# Tuning a nanobody against a PadR family regulator

The target is a PadR family transcriptional regulator from Methylococcaceae, possibly a single domain of the full protein. Its site is a largely helical surface where hydrophobic side chains lie beside polar and positively charged ones.

Target sequence: MTKPTQQKLVTLGDLEKFILLAILNNRNYCYGVEIKNNIKERIDKDISVGALYTTLDRLENKGLVKAELGEATEERGGRAKKYFQVTALGQKTLYASLREVAQMQTNSKPIAI

Starting nanobody: QVQLVESGGGLVQAGGSLRLSCAASGRTISDFTMGWFRQAPGKEREIVGAILPLGFLRYYADSVRGRVTISRDYAQNTVYLQMNSLKPEDTAVYYCAALEDFLYDKALSPENYDYWGQGTQVTVSS

The predicted pose of the binder on its target:
């Protein structure tokens, strides 16, 4: 194995960061449509359903998100749908990624939002 | 290692507004999840809202959602709780707290917070 001598948390792509944030913005419990809606509302991007679920599958395989069947409701036609939560590892990975962006700024202090 | 001092409490009429301040010293608030909690007489301490490090997540309890906003001023190392449309049931001692962690679930429970202010009384008259 020729990996670097110091391994860090996995690198997150932009869409992965947006999806993790969208789940957390929904109190760390939401369905795919709510993720899509949150991203549209916050940054005016329409991600395709395919890109959403492909990226969610990738995040789950990395242990950053978990998916479980939620309860069926009459709003969803009585069918159970998968809900998503960001794992502790996912939150740590996200925080590390956002901190790297903040550290690249001129003054080296975290961005105040 | 961090001290928190709340201010800005007082008596206000229902429908009014109040801004609470939490001045931190010893360490920068950017290192912490900052929470606002409140405790009415005879009741348990409950979360009002929290803001995680880097500002990437803000949480507000359902009882206050839409009426409160948490903000920060890094230059003054201070966290604020802006409360609007106040109701008599908002009467409580309000506490600022700091948690050296960034996990969402930990931010919701007062037992996870490491540092606490002394509290400031908010009284909303009808």

Every structure and binding effect described here came from computation rather than measurement. Nanobody residues are numbered sequentially along the chain, without an antibody numbering scheme.

In the starting model, the binder's CDR2 lay against the target's Leu21, Leu24, Tyr95 and Leu98, while CDR3 reached Asn28, Ala88, Gln91 and Lys92. The binder's framework met the target's Arg27 through a backbone hydrogen bond from Tyr60 and a salt bridge from Asp62. Each step altered the running best, initially this design, and every substitution was in the binder.

## Step 1: P53R/G55R/R58I/Y104F

In CDR2, Pro53 and Gly55 grazed the target's Tyr95 and Ile113, respectively, and Arg58 hydrogen-bonded to the Ile113 backbone. In CDR3, Tyr104 rested on the target's Leu24, Arg27 and Asn28, its backbone bonded to Gln91.

With all four substitutions, the binder was predicted to grip far more loosely than the running best. No reliable complex emerged. Two new arginines may have crowded the CDR2 turn, though no single change could be blamed.

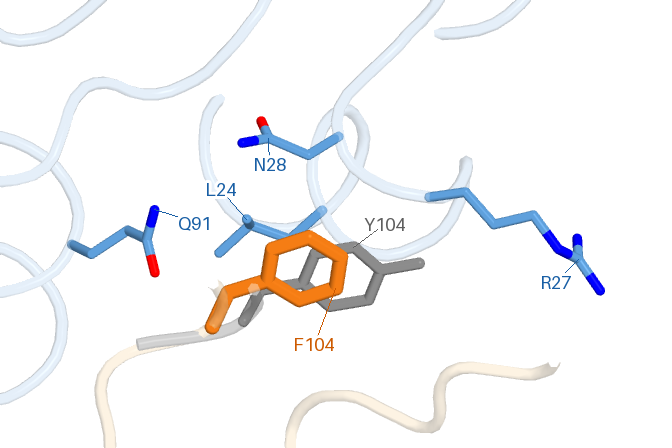
Y104F beside the target's Leu24, Arg27, Asn28 and Gln91, with the old side chain gray, the new one orange and target residues blue. In every panel, a dashed line is a polar contact in that particular model; the discussion ignores those that don't recur across predictions.

## Step 2: L54S

Leu54 in CDR2 nestled against the target's Tyr95, Leu98, Arg99 and Pro110. With serine there, the modelled binder held the target much less firmly and had no convincing placement. A small polar side chain probably left this greasy patch uncovered.

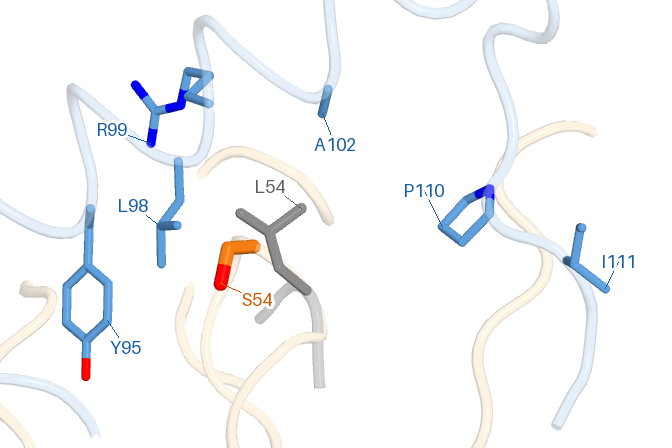
L54S near the target's Tyr95, Leu98, Arg99 and Pro110.

## Step 3: G55Y

Gly55 only brushed the target's Ile113. The computed effect of G55Y on binding was detrimental, and the binder's position became uncertain. Glycine allows backbone angles that other residues resist, so tyrosine may have strained the turn or simply lacked room.

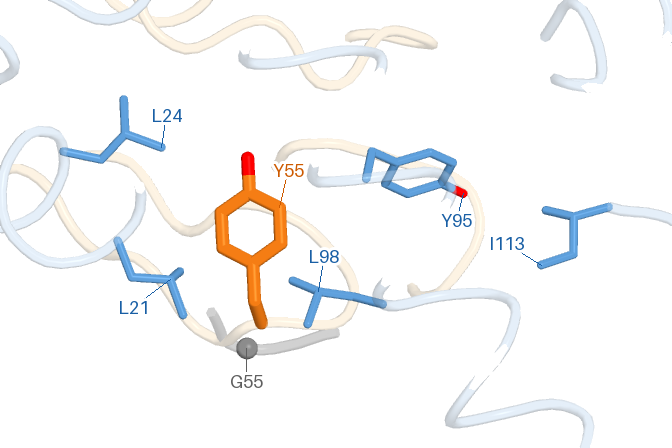
G55Y amid the target's Leu21, Leu24, Tyr95, Leu98 and Ile113.

## Step 4: F32Y/R58T/F102I/Y104F

Phe32 in CDR1 had no lasting contact, while Arg58 bonded to the backbone of the target's Ile113. In CDR3, Phe102 leaned on the target's Lys92 and Tyr95, and Tyr104 on Leu24, Arg27 and Asn28.

Predicted affinity increased, and this design became the running best. Neither Tyr32 nor Thr58 engaged the target steadily. Ile102 added the target's Gln91 to its packing partners, while Phe104 kept only Arg27 and the backbone bond to Gln91. Shedding an arginine may have suited this positively charged site, but the credit belonged to the set.

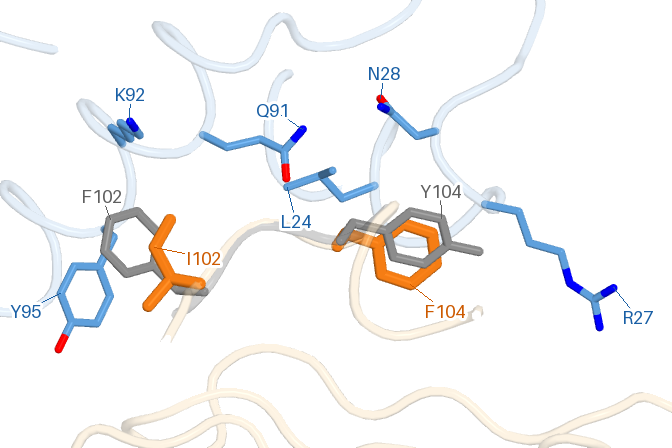
Y104F and F102I against the target's Arg27, Gln91, Lys92 and Tyr95.

## Step 5: D105Y

Asp105 in CDR3 lay just within reach of the target's Asn28 and Gln91. Predicted binding after D105Y was far worse than that of the running best, with no dependable bound arrangement. A bulky ring was probably a poor replacement for a carboxylate beside these two amides.

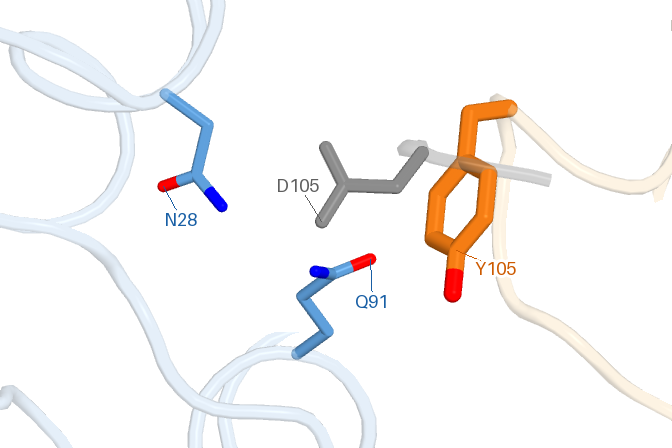
D105Y beside the target's Asn28 and Gln91.

## Step 6: Y59Q

Tyr59 in CDR2 lay against the target's Arg27. Glutamine brought a decline in computed affinity, and the complex could not be modelled with confidence. Aromatic rings pack well against arginine, and a flexible amide likely offered less support.

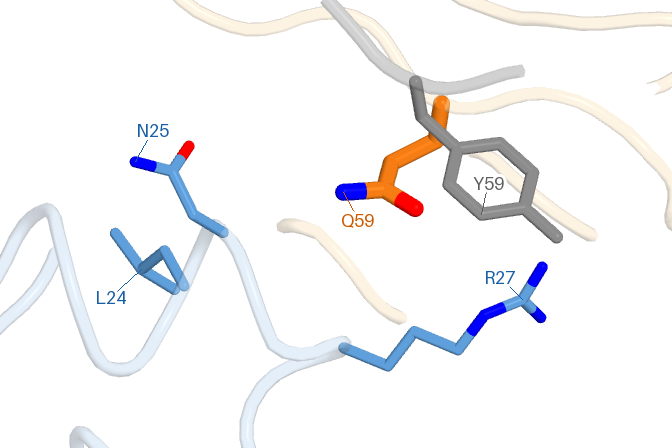
Y59Q near the target's Leu24, Asn25 and Arg27.

## Step 7: P53S/L54I/F56H/F104M

Pro53, Leu54 and Phe56 all now touched the target's Tyr95. The latter two also covered Leu98, and Leu54 reached Arg99. Phe104 rested on the target's Arg27.

Once these substitutions were made, the predicted grip was far looser, and no trustworthy pose remained. Reshaping three neighboring hydrophobic contacts and removing a ring from CDR3 probably cost too much packing, although the individual effects were inseparable.

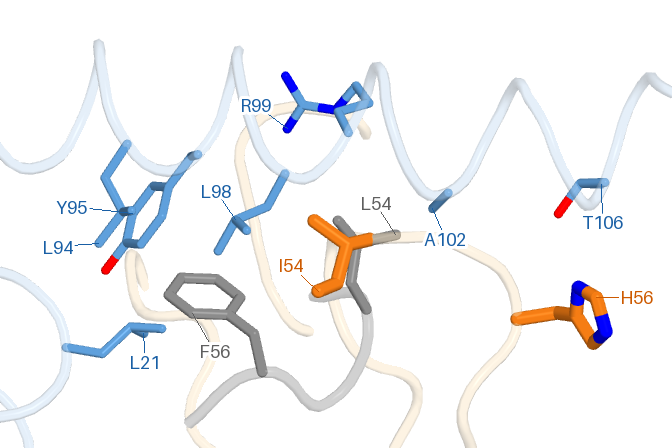
L54I and F56H facing the target's Leu21, Tyr95, Leu98 and Arg99.

## Step 8: F104Y

Phe104 met the target's Arg27 with its ring and Gln91 with its backbone. With tyrosine restored, the modelled binder held the target about as firmly, so the running best stood. Both contacts persisted, suggesting that the hydroxyl mattered little and that Y104F had not driven the gain in step 4.

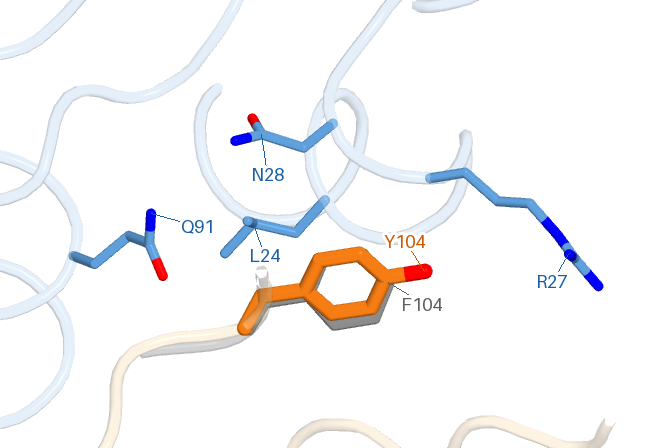
F104Y near the target's Leu24, Arg27, Asn28 and Gln91.

## Step 9: D105E

Asp105 still made only glancing contact with the target's Asn28 and Gln91. The predicted effect of D105E was favorable, and it was carried forward. Glu105 hydrogen-bonded to both residues. One extra methylene apparently brought the same charge within bonding distance.

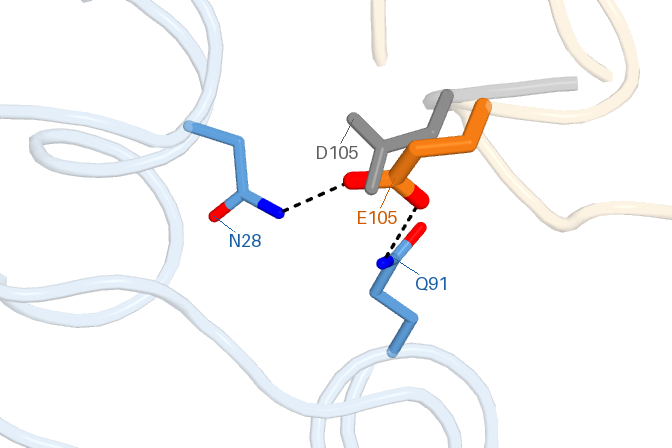
D105E with the target's Asn28 and Gln91.

## Step 10: L57V

Leu57 in CDR2 sat against the target's Leu24. With valine, predicted affinity rose sharply, giving a new running best.

Val57 kept that contact, and the informative changes were next door. The backbones of the binder's Phe56 and Thr58 gained hydrogen bonds to the target's Asn25, while Phe56 left Tyr95. The shorter, branched side chain probably let the loop settle closer to Asn25. A substitution can thus act through its neighbors.

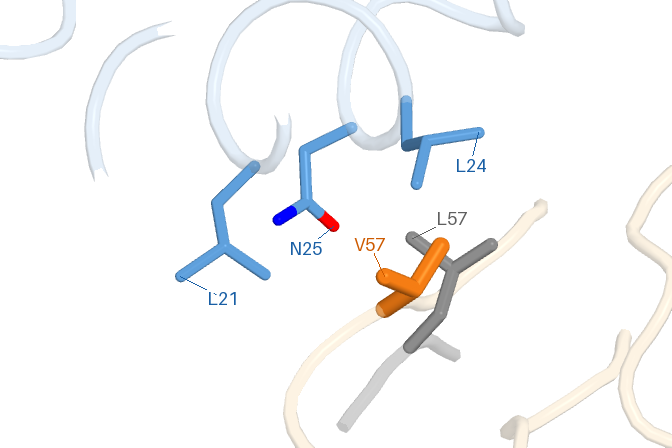
L57V by the target's Leu21, Leu24 and Asn25.

## Step 11: D31E/L54T/V57K/F104R

Asp31 in CDR1 now hydrogen-bonded to the target's Tyr95. Leu54 covered the target's Tyr95, Leu98 and Arg99, Val57 touched Leu24, and Phe104 lay on Arg27 and Asn28.

Computed binding was much worse than that of the running best, and the binder found no clear seat. Three hydrophobic contacts had turned polar or charged at once, a plausible cause that left the effect of D31E unknown.

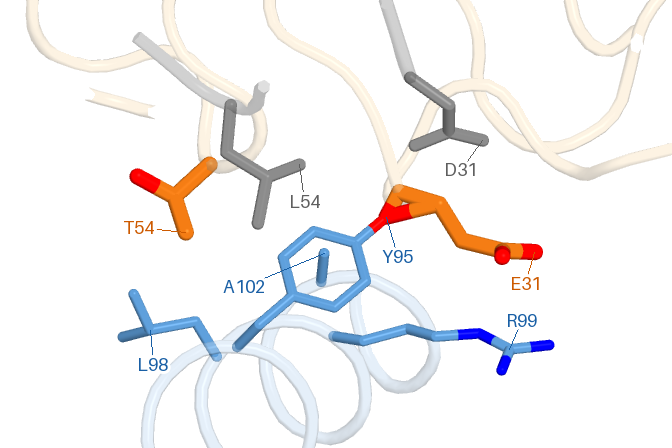
L54T and D31E near the target's Tyr95, Leu98, Arg99 and Ala102.

## Step 12: T33S

Thr33 in CDR1 had no persistent target contact. Predicted affinity with serine showed no real departure from the running best, and the change was not kept. Ser33 also stayed clear of the target. The binder's Leu103 lost its contact with the target's Lys92, at no evident cost.

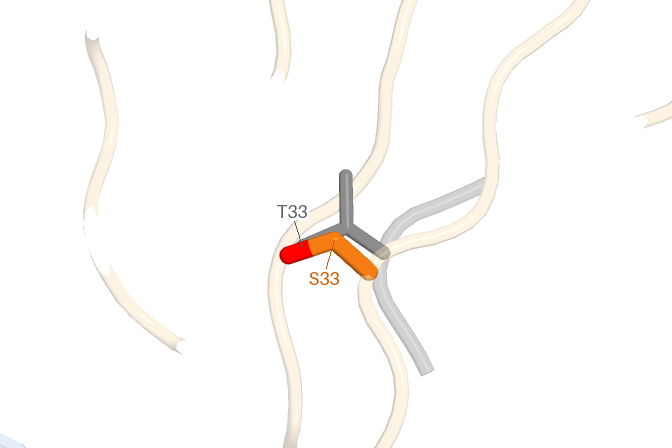
T33S, with no target residue close enough to be drawn.

## Step 13: S109R

Ser109 in CDR3 lay off the interface. With arginine there, the binder was expected to grip about as tightly as the running best, which was retained. Arg109 formed no stable contact, so its charge was presumably too remote to matter.

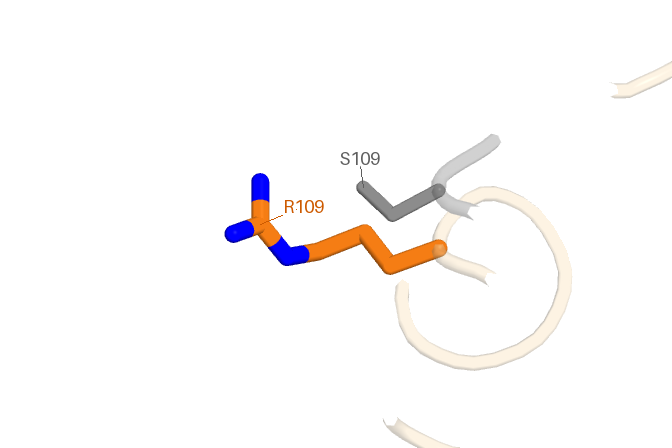
S109R, with no target residue near enough to show.

## Step 14: F104R

Phe104 packed against the target's Arg27 and Asn28, its backbone bonded to Gln91. With arginine, the modelled binder held the target far less firmly and lacked a credible pose. Losing the ring and placing a positive charge beside the target's Arg27 could both have contributed. This change alone might have sufficed to spoil step 11.

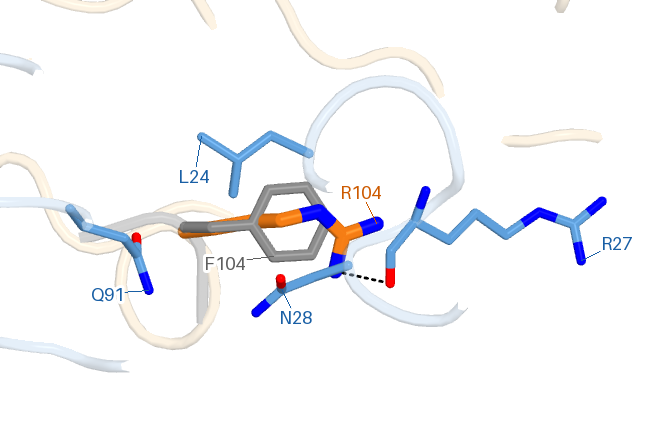
F104R near the target's Leu24, Arg27, Asn28 and Gln91.

## Step 15: V57M/T58P/I102L/E105D

Val57 touched the target's Leu24, and the Thr58 backbone bonded to Asn25. Ile102 packed on the target's Gln91, Lys92 and Tyr95, while Glu105 bonded to Asn28 and Gln91.

The combined effect on predicted binding was strongly detrimental, leaving no well-defined complex. The set lengthened residue 57 and shortened residue 105, opposing both recent gains. Proline also lacks a backbone NH and may have disrupted the approach to the target's Asn25.

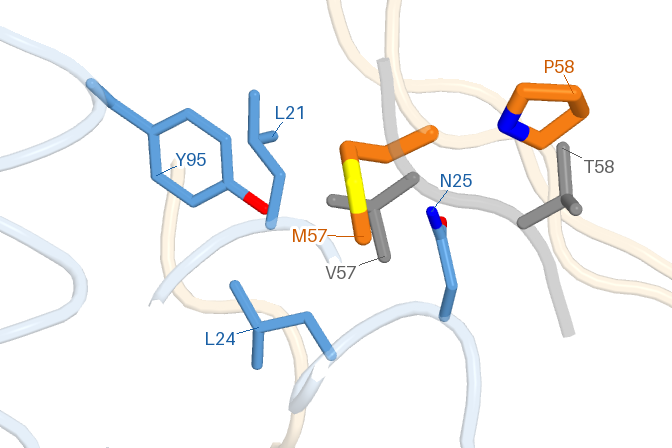
V57M and T58P near the target's Leu21, Leu24 and Asn25.

## Step 16: F104Y

Phe104 now touched the target's Asn28 as well as Arg27, unlike in step 8. With tyrosine in this newer background, predicted affinity stayed put, and phenylalanine was retained. Tyr104 preserved both contacts and the backbone bond to the target's Gln91, again suggesting that either ring served.

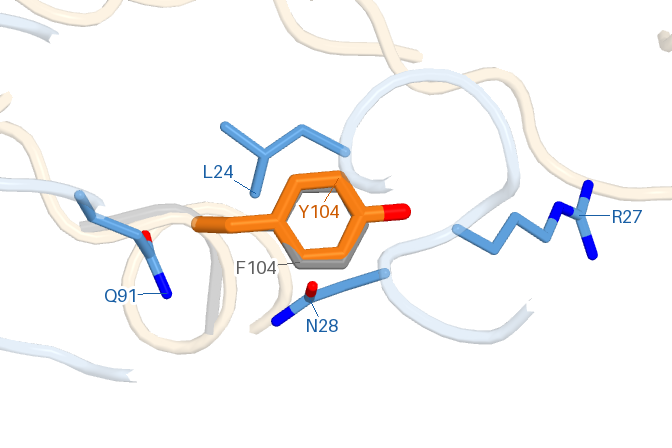
F104Y alongside the target's Arg27, Asn28 and Gln91.

## Step 17: D31N/F56W/Y59H/I102V

Asp31 bonded to the target's Tyr95, and Phe56 covered Leu21 and Leu98 while its backbone bonded to Asn25. Tyr59 lay on the target's Arg27, and Ile102 on Gln91, Lys92 and Tyr95.

Modelled binding fell far below that of the running best. Asn31 kept its bond and added the target's Ile111, Trp56 added Leu24, and His59 stayed on Arg27. However, Val102 lost the target's Gln91, and both backbone bonds to Asn25 vanished. The larger tryptophan may have displaced CDR2, though it was never tested alone. New packing evidently did not offset the losses.

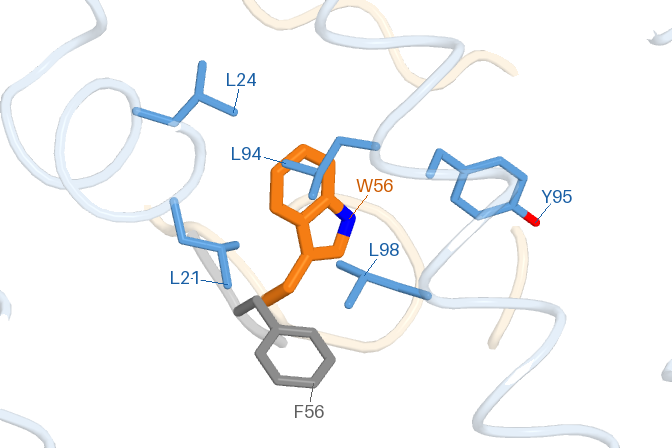
F56W among the target's Leu21, Leu24, Tyr95 and Leu98.

## Step 18: I102F

Ile102 spanned the target's Gln91, Lys92 and Tyr95. Restoring phenylalanine left computed affinity essentially level, and the running best was unchanged. Phe102 touched the same residues, although the binder's Leu103 slipped off the target's Lys92. Either large hydrophobic side chain seemed adequate.

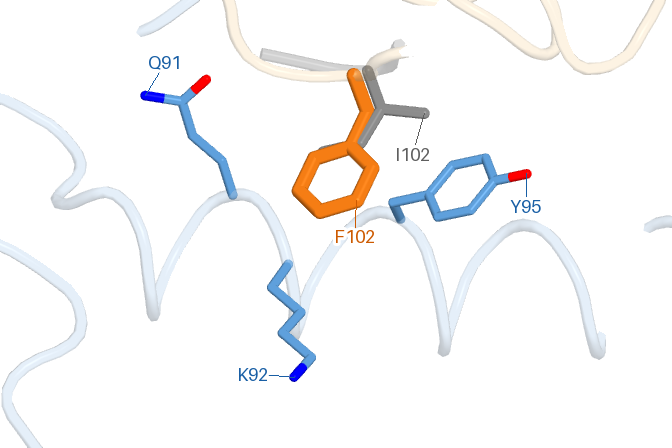
I102F against the target's Gln91, Lys92 and Tyr95.

## Step 19: F104G

Phe104 still rested on the target's Arg27 and Asn28 and bonded to Gln91. With glycine, the predicted grip was far looser, and the binder could not be placed reliably. Glycine could in principle keep the backbone bond, so the loss pointed to the missing ring, perhaps compounded by a floppier loop.

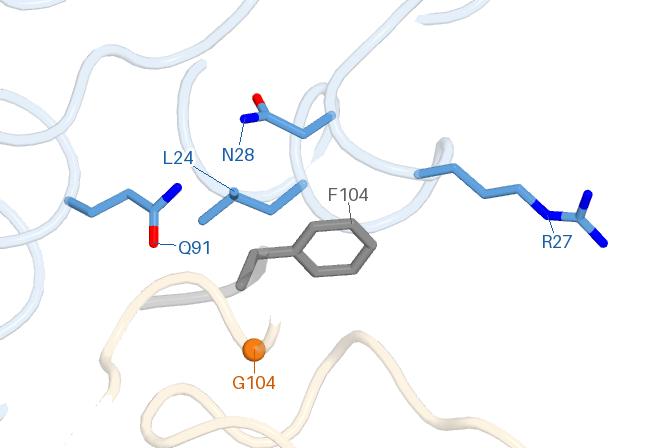
F104G near the target's Leu24, Arg27, Asn28 and Gln91.

## What the predictions favor

The best design overall came from step 10 and carried F32Y/L57V/R58T/F102I/Y104F/D105E. It was predicted to bind far better than the starting nanobody, with a confidently modelled interface.

Final nanobody: QVQLVESGGGLVQAGGSLRLSCAASGRTISDYTMGWFRQAPGKEREIVGAILPLGFVTYYADSVRGRVTISRDYAQNTVYLQMNSLKPEDTAVYYCAALEDILFEKALSPENYDYWGQGTQVTVSS

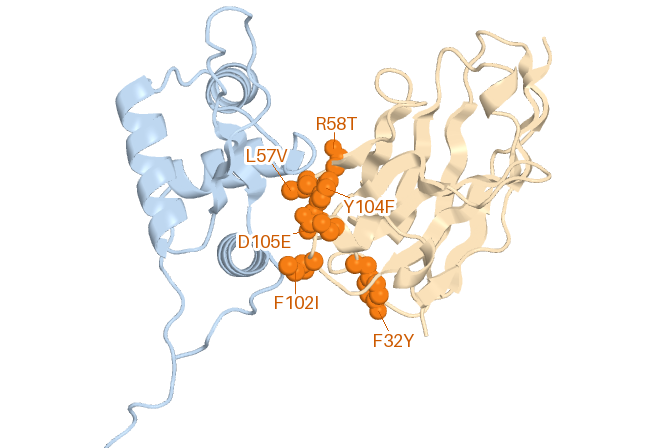
The whole final complex, with the target pale blue, the binder pale orange and side chains that differ from the start as orange spheres.

In CDR2, the predictions favored hydrophobic cover for the target's Leu21, Leu24, Tyr95 and Leu98, supplied by the binder's Pro53, Leu54, Phe56 and Val57. A compact valine at 57 gave the largest gain from a single substitution, apparently by letting the backbone at 56 and 58 bond to the target's Asn25. The binder's Asp31 added a hydrogen bond to the target's Tyr95.

Around the target's Arg27, the models favored tyrosine at binder position 59 and phenylalanine or tyrosine at 104, alongside the framework contacts of Tyr60 and Asp62, which were never varied. In CDR3, isoleucine or phenylalanine suited 102, Leu103 covered the target's Ala88, Gln91 and Lys92, and glutamate at 105 had the reach to bond with Asn28 and Gln91.

The predictions argued against a small polar residue at 54, a bulky ring at 55 or 105, glutamine at 59, and arginine or glycine at 104. Changes at 33 and 109, away from the target, offered nothing. Above all, they favored side chains sized to keep CDR2 close to the target's Asn25 while preserving the hydrophobic and aromatic contacts around it.